The starting design is a 66-residue minibinder that lays two helices against a bacterial NADPH-dependent 7-cyano-7-deazaguanine reductase.

Target sequence: MDKDTLNKIKSLKLEYKSYPQKELLVAIPNPYPGREYEEEVITSEFTTLCPLNPGQPDFATLAIKYVPDKKLLELKSLKFYLTSYRTVEIFFEEATNRVLDDLVAVVKPKRMEIAAEWNIRGGMGTLIRATYSK

Starting design: MDEEKREEIEQYVELTLELISKLLELIRQQAADGKISEEQAKRVEQEVIEIGLEDLRNDIEDILNQ

Predicted complex (target, then binder):
Amino acid sequence: MDKDTLNKIKSLKLEYKSYPQKELLVAIPNPYPGREYEEEVITSEFTTLCPLNPGQPDFATLAIKYVPDKKLLELKSLKFYLTSYRTVEIFFEEATNRVLDDLVAVVKPKRMEIAAEWNIRGGMGTLIRATYSK
Amino acid sequence: MDEEKREEIEQYVELTLELISKLLELIRQQAADGKISEEQAKRVEQEVIEIGLEDLRNDIEDILNQ
Repeated sequence: MDKDTLNKIKSLKLEYKSYPQKELLVAIPNPYPGREYEEEVITSEFTTLCPLNPGQPDFATLAIKYVPDKKLLELKSLKFYLTSYRTVEIFFEEATNRVLDDLVAVVKPKRMEIAAEWNIRGGMGTLIRATYSK
Repeated sequence: MDEEKREEIEQYVELTLELISKLLELIRQQAADGKISEEQAKRVEQEVIEIGLEDLRNDIEDILNQ
């Protein structure tokens, strides 16, 4: 972890009235920018709040798969960005697409897919795949 | 423990504590504005602290095993 990342986070002012803030996300240089390769980050800890039942958490396993261009996701900041959703009332579809949009804006990959496998509701599981291509 | 490893650990500790602090501040603001209940805020604050401390422990272990 370099000092630039720490200084960015120290200077960060969170604007509480918006969705989870992509300003928490840090991108680091891709050491192989001329090589096409795919990276996948998987977490089973993604949690939001159900908009229809106040206080009820919703859970998902996220698979974040991307082909880097110039930048990579920095994983510590990614973890805290995702954790910030734990106080957000948001539907499955919006949460999944919001994560994609924020990661794309920060990392600017060649391609990215977020696959979110959400907890079962009413006997139905929901899998959402949100995709981006340059 | 050499000086390079000690400095790296200190930076990760500081970064992790700063990230925890930012999220706790956000949660308090959300609770003050009535977007979440005090009970929800306390629950999520505990989760943030637990997640952050576990993350820090893993970072320290990784640095020490280099």

On the binder's first helix, L19, I20 and L23 gather around target F80, and T16 hydrogen-bonds to target K76. The second helix supplies salt bridges: E47 to target R86, D55 to target K76 and K79, and D59 to target K76. All structures here are predicted, and every binding outcome is inferred from them, not measured. Each new design is made from, and compared with, the best so far, called the working design.

Q: Is the I20W/L23F variant predicted to bind the target more strongly?

A: No, it appears to bind far more weakly. Binder I20 rests on target F80, and binder L23 on target F80, T83 and S84. With aromatics at both positions, no reliable pose emerges. The rings may overfill a snug patch, though either could be responsible.

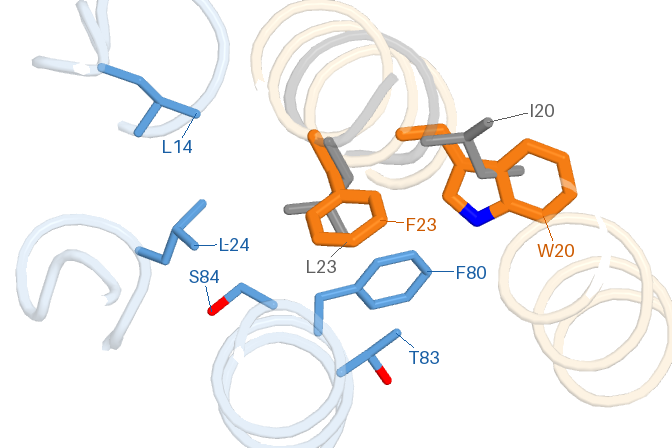
I20W/L23F is overlaid on the earlier pose near target F80, T83 and S84, with old side chains gray, new ones orange and target residues blue. The close-ups each come from a single predicted structure, whose polar contacts are dashed; the discussion ignores those that don't recur across predictions.

Q: How does L15A/E18K look for binding?

A: Unremarkable, with predicted binding about unchanged, so the starting design stays. Binder L15 touches target M1, L6, I9 and K76, whereas alanine reaches only I9. Binder K18 gives up glutamate's contact with target I9 but hydrogen-bonds to the backbone of target K10. Either the changes offset each other or this edge contributes little.

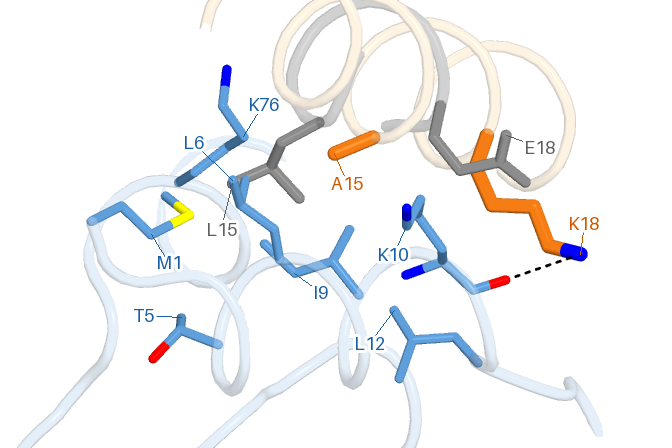
L15A/E18K is shown with target M1, L6, I9, K10 and K76.

Q: If the I20K/Q40H variant were made, would it lose grip on the target?

A: Yes, its predicted grip loosens greatly, leaving no dependable pose. Binder I20 lies against target F80, and binder Q40 against target G55. Putting a charge beside the phenyl ring is a plausible cause, but histidine may share the blame.

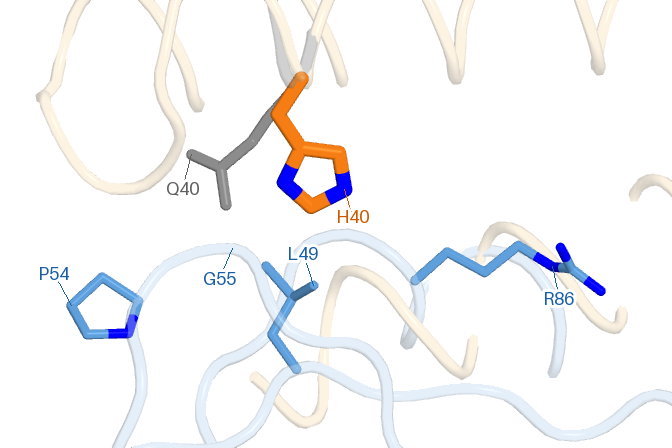
Q40H is overlaid on the earlier pose near target L49, P54 and G55.

Q: Tell me if E18M/L19K compromises binding.

A: Yes, predicted binding is badly compromised, and the binder's placement becomes uncertain. Binder E18 contacts target I9 and K10, while binder L19 sits among target I9, K76 and F80. A lysine in that seat would probably bury its charge next to another positive one.

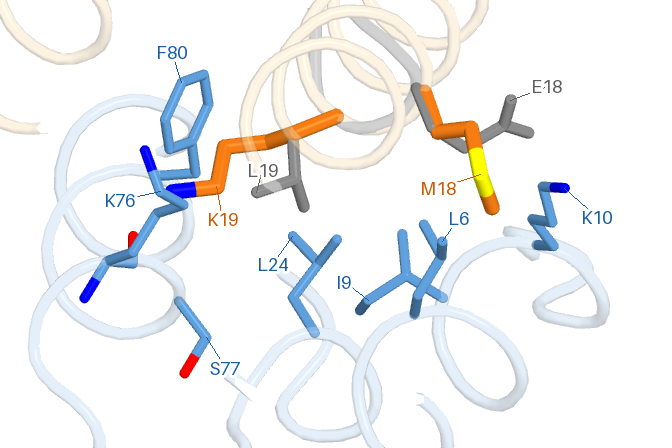
E18M/L19K is overlaid on the earlier pose near target I9, K10, K76 and F80.

Q: Is the Y12E/L26S variant predicted to bind more strongly?

A: Yes, it appears stronger and becomes the working design. Binder position 12 trades contact with target M1 for a salt bridge to target K76. Position 26 leaves target L14 and Y16, and its new hydroxyl hydrogen-bonds to target Q21. Elsewhere the binder gains contacts with target K17, Y19 and L24 and sheds some near the target's N-terminus. Either substitution could drive the gain.

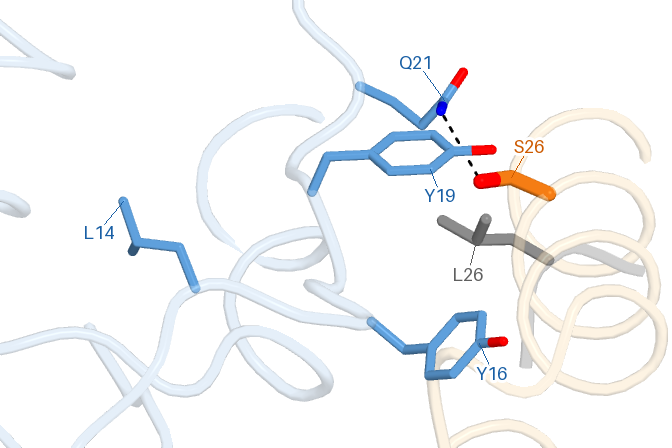
L26S is shown with target L14, Y16, Y19 and Q21.

Q: How does Q40I look for binding?

A: Promising: predicted binding improves, and Q40I joins the working design. The glutamine only grazes target L49 and G55, whereas isoleucine settles against L49. As this is the only substitution, the gain likely comes from giving that leucine a nonpolar partner.

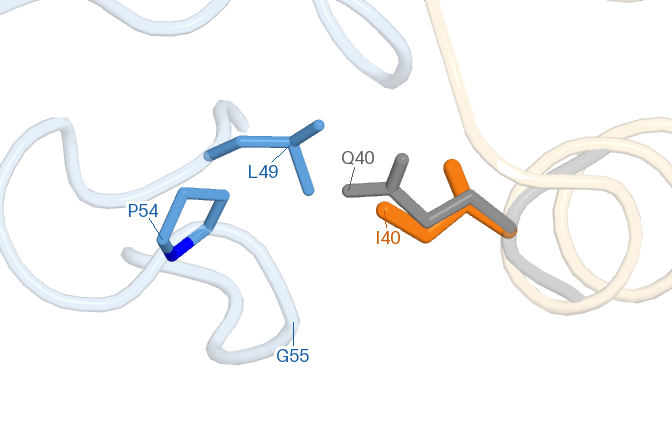
Q40I is shown with target L49, P54 and G55, the old binder overlaid on the new pose.

Q: If the T16I variant were made, would it lose grip?

A: Yes, its modelled grip loosens sharply. Binder T16 hydrogen-bonds to target K76, which isoleucine, lacking a hydroxyl, merely brushes. The pose shifts, and binder I51 loses target R86. That small polar contact seems to help hold the binder in register.

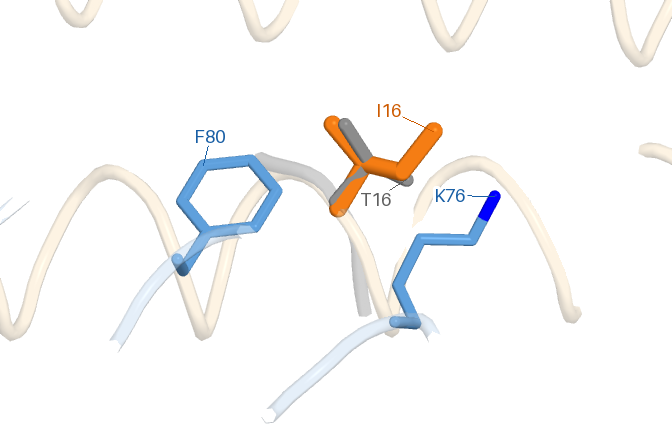
T16I is shown with target K76 and F80.

Q: Tell me if I27Y/I51L compromises binding.

A: Yes, severely, according to the prediction. Binder I27 hardly reaches target T87, while tyrosine leans on it and hydrogen-bonds to the backbone of target T83. Binder position 51 moves from target R86 to E45. Losing support for the arginine may outweigh the additions, but the contacts do not clearly explain so large a drop.

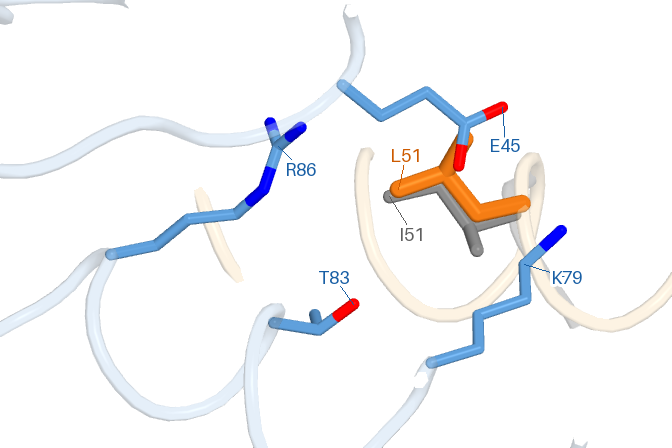
I51L is shown with target E45, K79, T83 and R86.

Q: Is the Q30E/D55S variant predicted to bind more strongly?

A: No, it appears weaker. Binder position 30 keeps its hydrogen bond to target T87 while moving from target Y19 to S18. At binder position 55, serine forfeits the salt bridges to target K76 and K79, which seems the likelier cost.

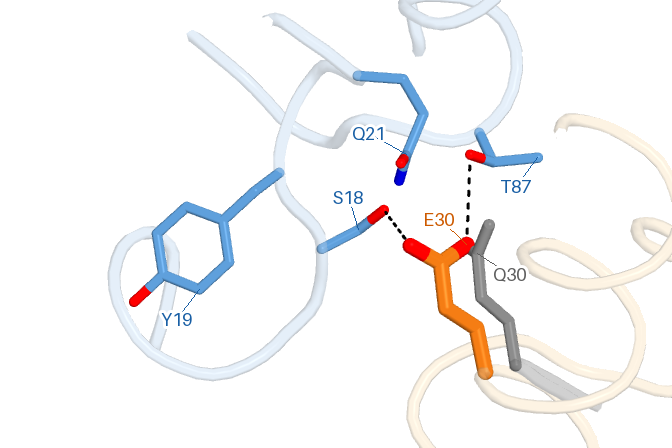
Q30E is shown with target S18, Y19 and T87.

Q: How does Q11Y/I36S look for binding?

A: Poor; predicted binding deteriorates greatly, with no trustworthy pose. Binder Q11 has no lasting contact, but I36, in the binder's loop, rests on target T87. Serine may remove useful nonpolar support there, although the tyrosine cannot be cleared.

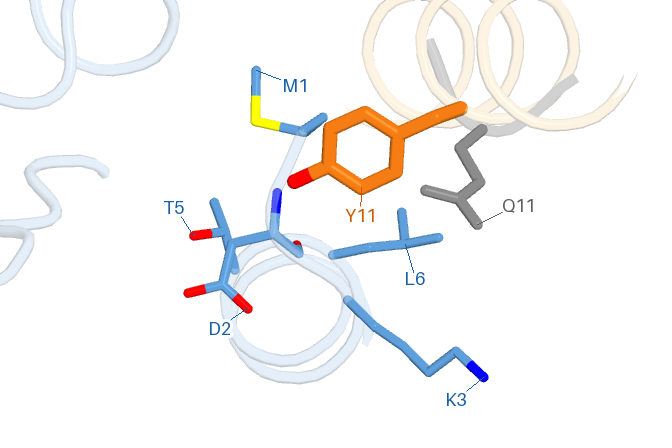
Q11Y is overlaid on the earlier pose near target M1, D2 and L6.

Q: If the E18Q/E47R variant were made, would it lose grip?

A: Yes, its grip is expected to loosen drastically, and no clear pose remains. Binder E18 has no steady partner in the working design, whereas E47 pairs with target R86. Arginine facing arginine probably turns attraction into repulsion.

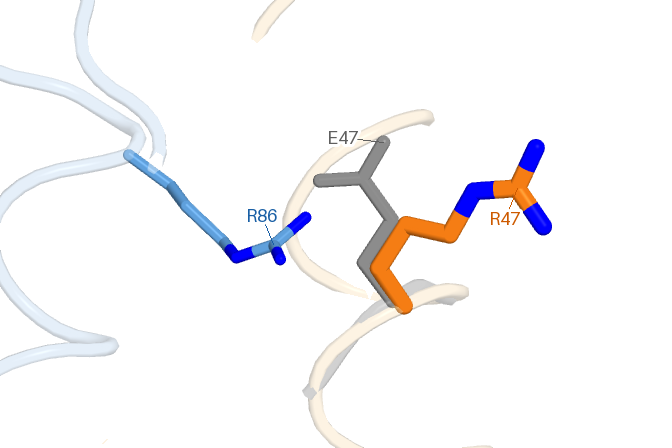
E47R is overlaid on the earlier pose beside target R86.

Q: Tell me if Q29Y/E47K compromises binding.

A: Yes, computed binding suffers heavily, and the binder cannot be placed reliably. Binder Q29 now has no stable contact to lose. Suspicion again falls on a positive charge replacing the glutamate opposite target R86.

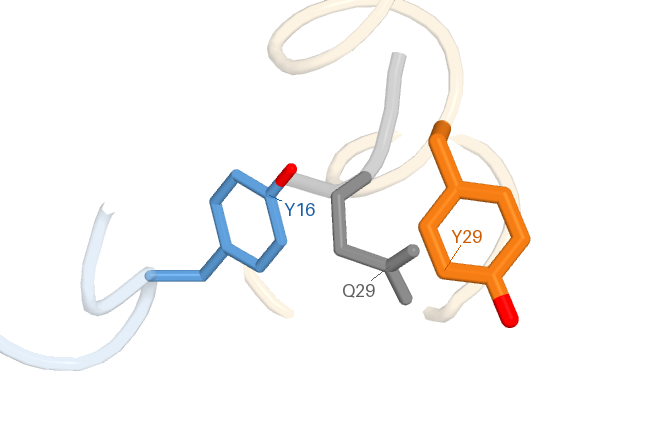
Q29Y is overlaid on the earlier pose beside target Y16.

Q: Is the E25L/D59Y variant predicted to bind more strongly?

A: No, it appears far weaker. Binder position 25 has no regular target contact before or after. Binder D59 forms a salt bridge with target K76, but tyrosine finds no steady partner, and the pose shifts. The bulky ring may be unable to supply a polar contact at this spot.

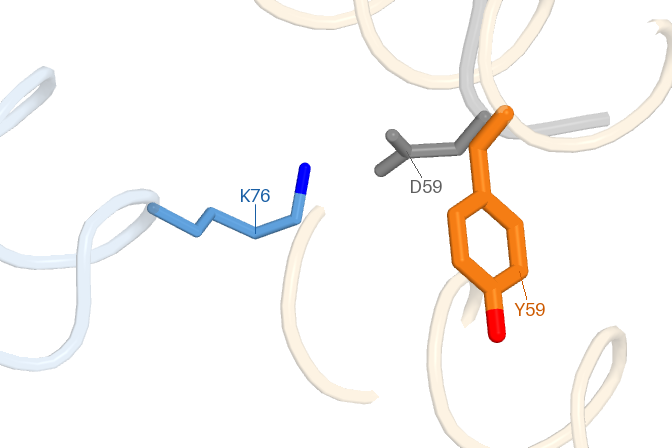
D59Y is shown with target K76.

Q: How does E18Q/S26Y look for binding?

A: Poor; modelled binding falls steeply, without a convincing pose. Binder E18 has no firm contact, but S26 hydrogen-bonds to target Q21. Tyrosine also carries a hydroxyl, yet holds it much farther out, on a ring that may not fit.

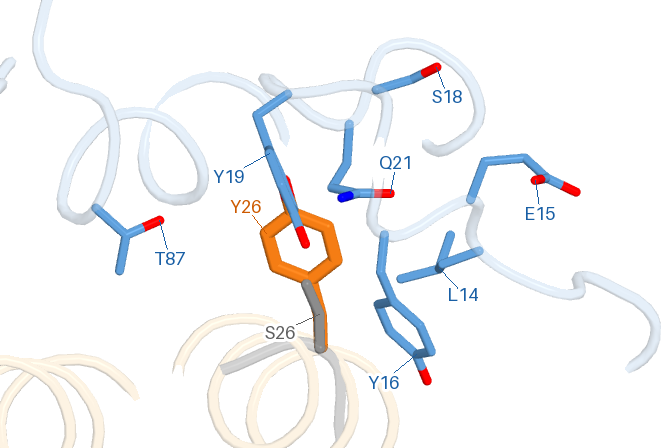
S26Y is overlaid on the earlier pose near target Y16, Y19 and Q21.

Q: If the D33E/E47K variant were made, would it lose grip?

A: Yes, its predicted grip loosens greatly, and the pose is unresolved. D33E is a mild change at a binder position with no steady contact. Every design that reverses the charge of binder E47 fares badly, whatever accompanies it, which implicates the pairing with target R86 without isolating it.

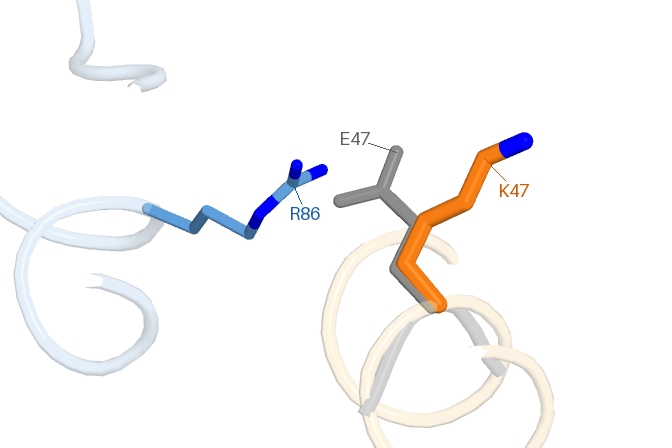
E47K is overlaid on the earlier pose beside target R86.

Q: Tell me if D55K compromises binding.

A: Yes, predicted binding is severely compromised, and no credible pose is left. Binder D55 bridges target K76 and K79, so lysine presumably repels both. The milder loss in the design carrying D55S suggests that reversing this charge costs more than removing it.

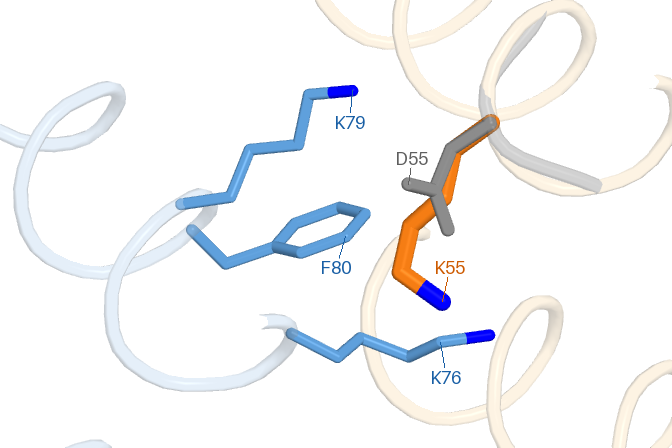
D55K is overlaid on the earlier pose near target K76, K79 and F80.

Q: Is the K22Y/L23A variant predicted to bind more strongly?

A: No, it appears much weaker. Binder K22 has no consistent partner, while tyrosine reaches target K13, Y16, Q21 and L24. However, binder L23 nestles among target L24, F80, T83 and S84, and alanine touches only target Y19. Added contacts at the rim apparently cannot make up for lost packing at the centre.

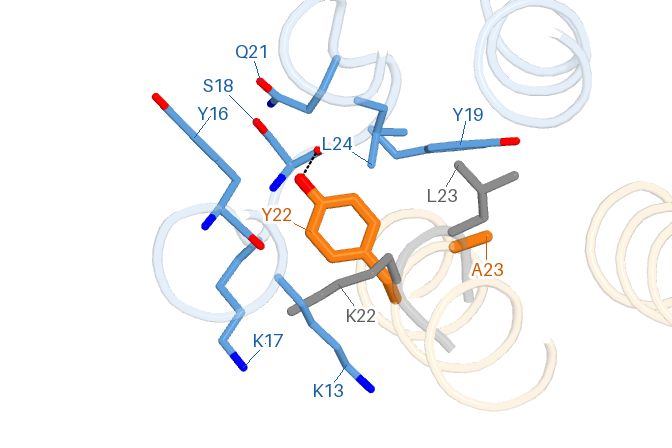
K22Y/L23A is shown with target K13, Y16, Y19, Q21 and L24.

Q: How does E18N/D59S look for binding?

A: Promising: predicted binding improves, and both substitutions enter the working design. Binder position 18 has no steady contact either way. Position 59 exchanges its salt bridge with target K76 for a hydrogen bond, and binder D55 gains contact with target F80. With binder E12 and D55 already pairing with that lysine, a small neutral partner may suffice, though neither substitution can be credited alone.

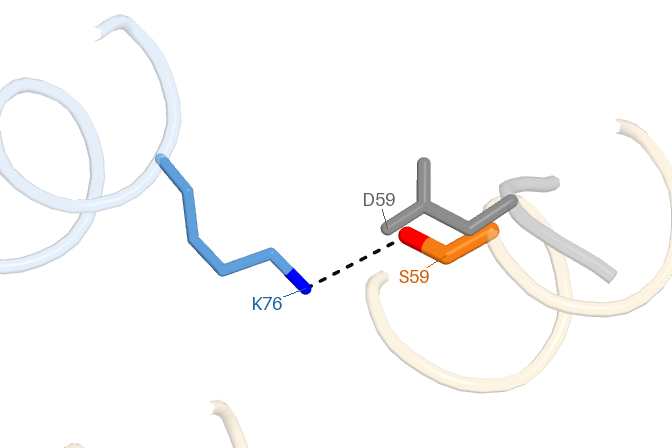
D59S is shown with target K76.

Q: If the L15V/L19E variant were made, would it lose grip?

A: Yes, its computed grip loosens greatly, and no settled pose emerges. Both binder leucines lean on target K76, and L19 also covers target F80. An earlier design tolerates alanine at position 15, so glutamate is the likelier culprit. Designs with either charge at position 19 fare badly, suggesting a need for a nonpolar side chain.

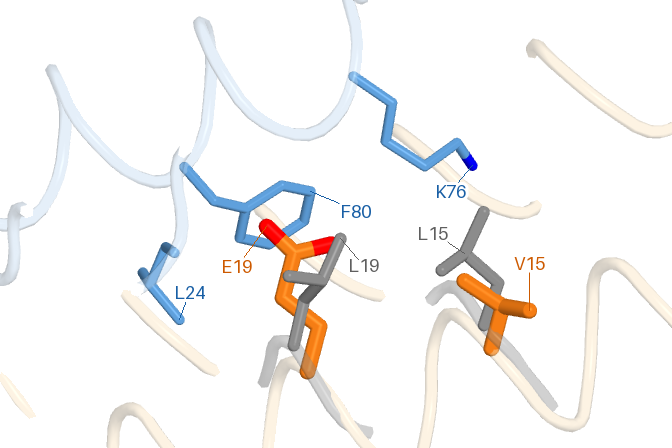
L15V/L19E is overlaid on the earlier pose near target L24, K76 and F80.

The best design overall carries Y12E/E18N/L26S/Q40I/D59S. It is predicted to bind far better than the start, and its interface is modelled with confidence.

Final design: MDEEKREEIEQEVELTLNLISKLLESIRQQAADGKISEEIAKRVEQEVIEIGLEDLRNSIEDILNQ

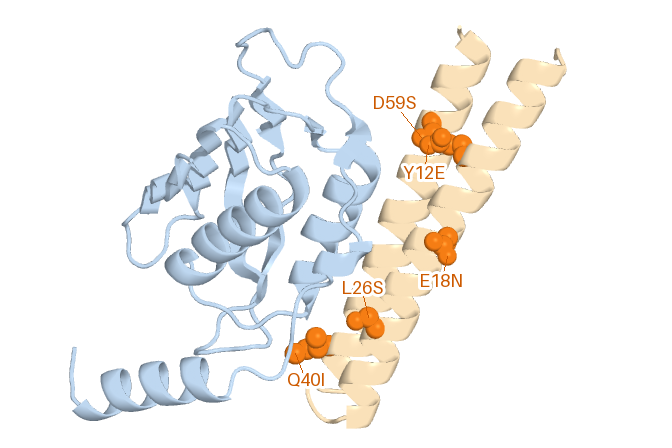
The final complex shows the target in pale blue and the binder in pale orange, with side chains that differ from the start as orange spheres.

The predictions favor a nonpolar centre flanked by acidic and small polar residues. Binder L19, I20 and L23 cover target F80 and appear to need medium-sized aliphatic side chains. Binder I36, I40 and I51 extend the packing to target T87, L49 and R86 respectively, with I40 the one gain traced to a single substitution.

Around that centre, they favor binder E47 opposite target R86 and binder D55 bridging target K76 and K79. Target K76 also takes binder E12 and the hydroxyls of binder T16 and S59, while binder S26 suits target Q21.

They disfavor positive charges at binder positions 47 and 55, loss of the hydroxyl at 16, and large rings at 26 or 59, along with charging, enlarging or hollowing out the nonpolar centre. The warnings for positions 16 and 55 rest on single substitutions, and the others are inferred from pairs.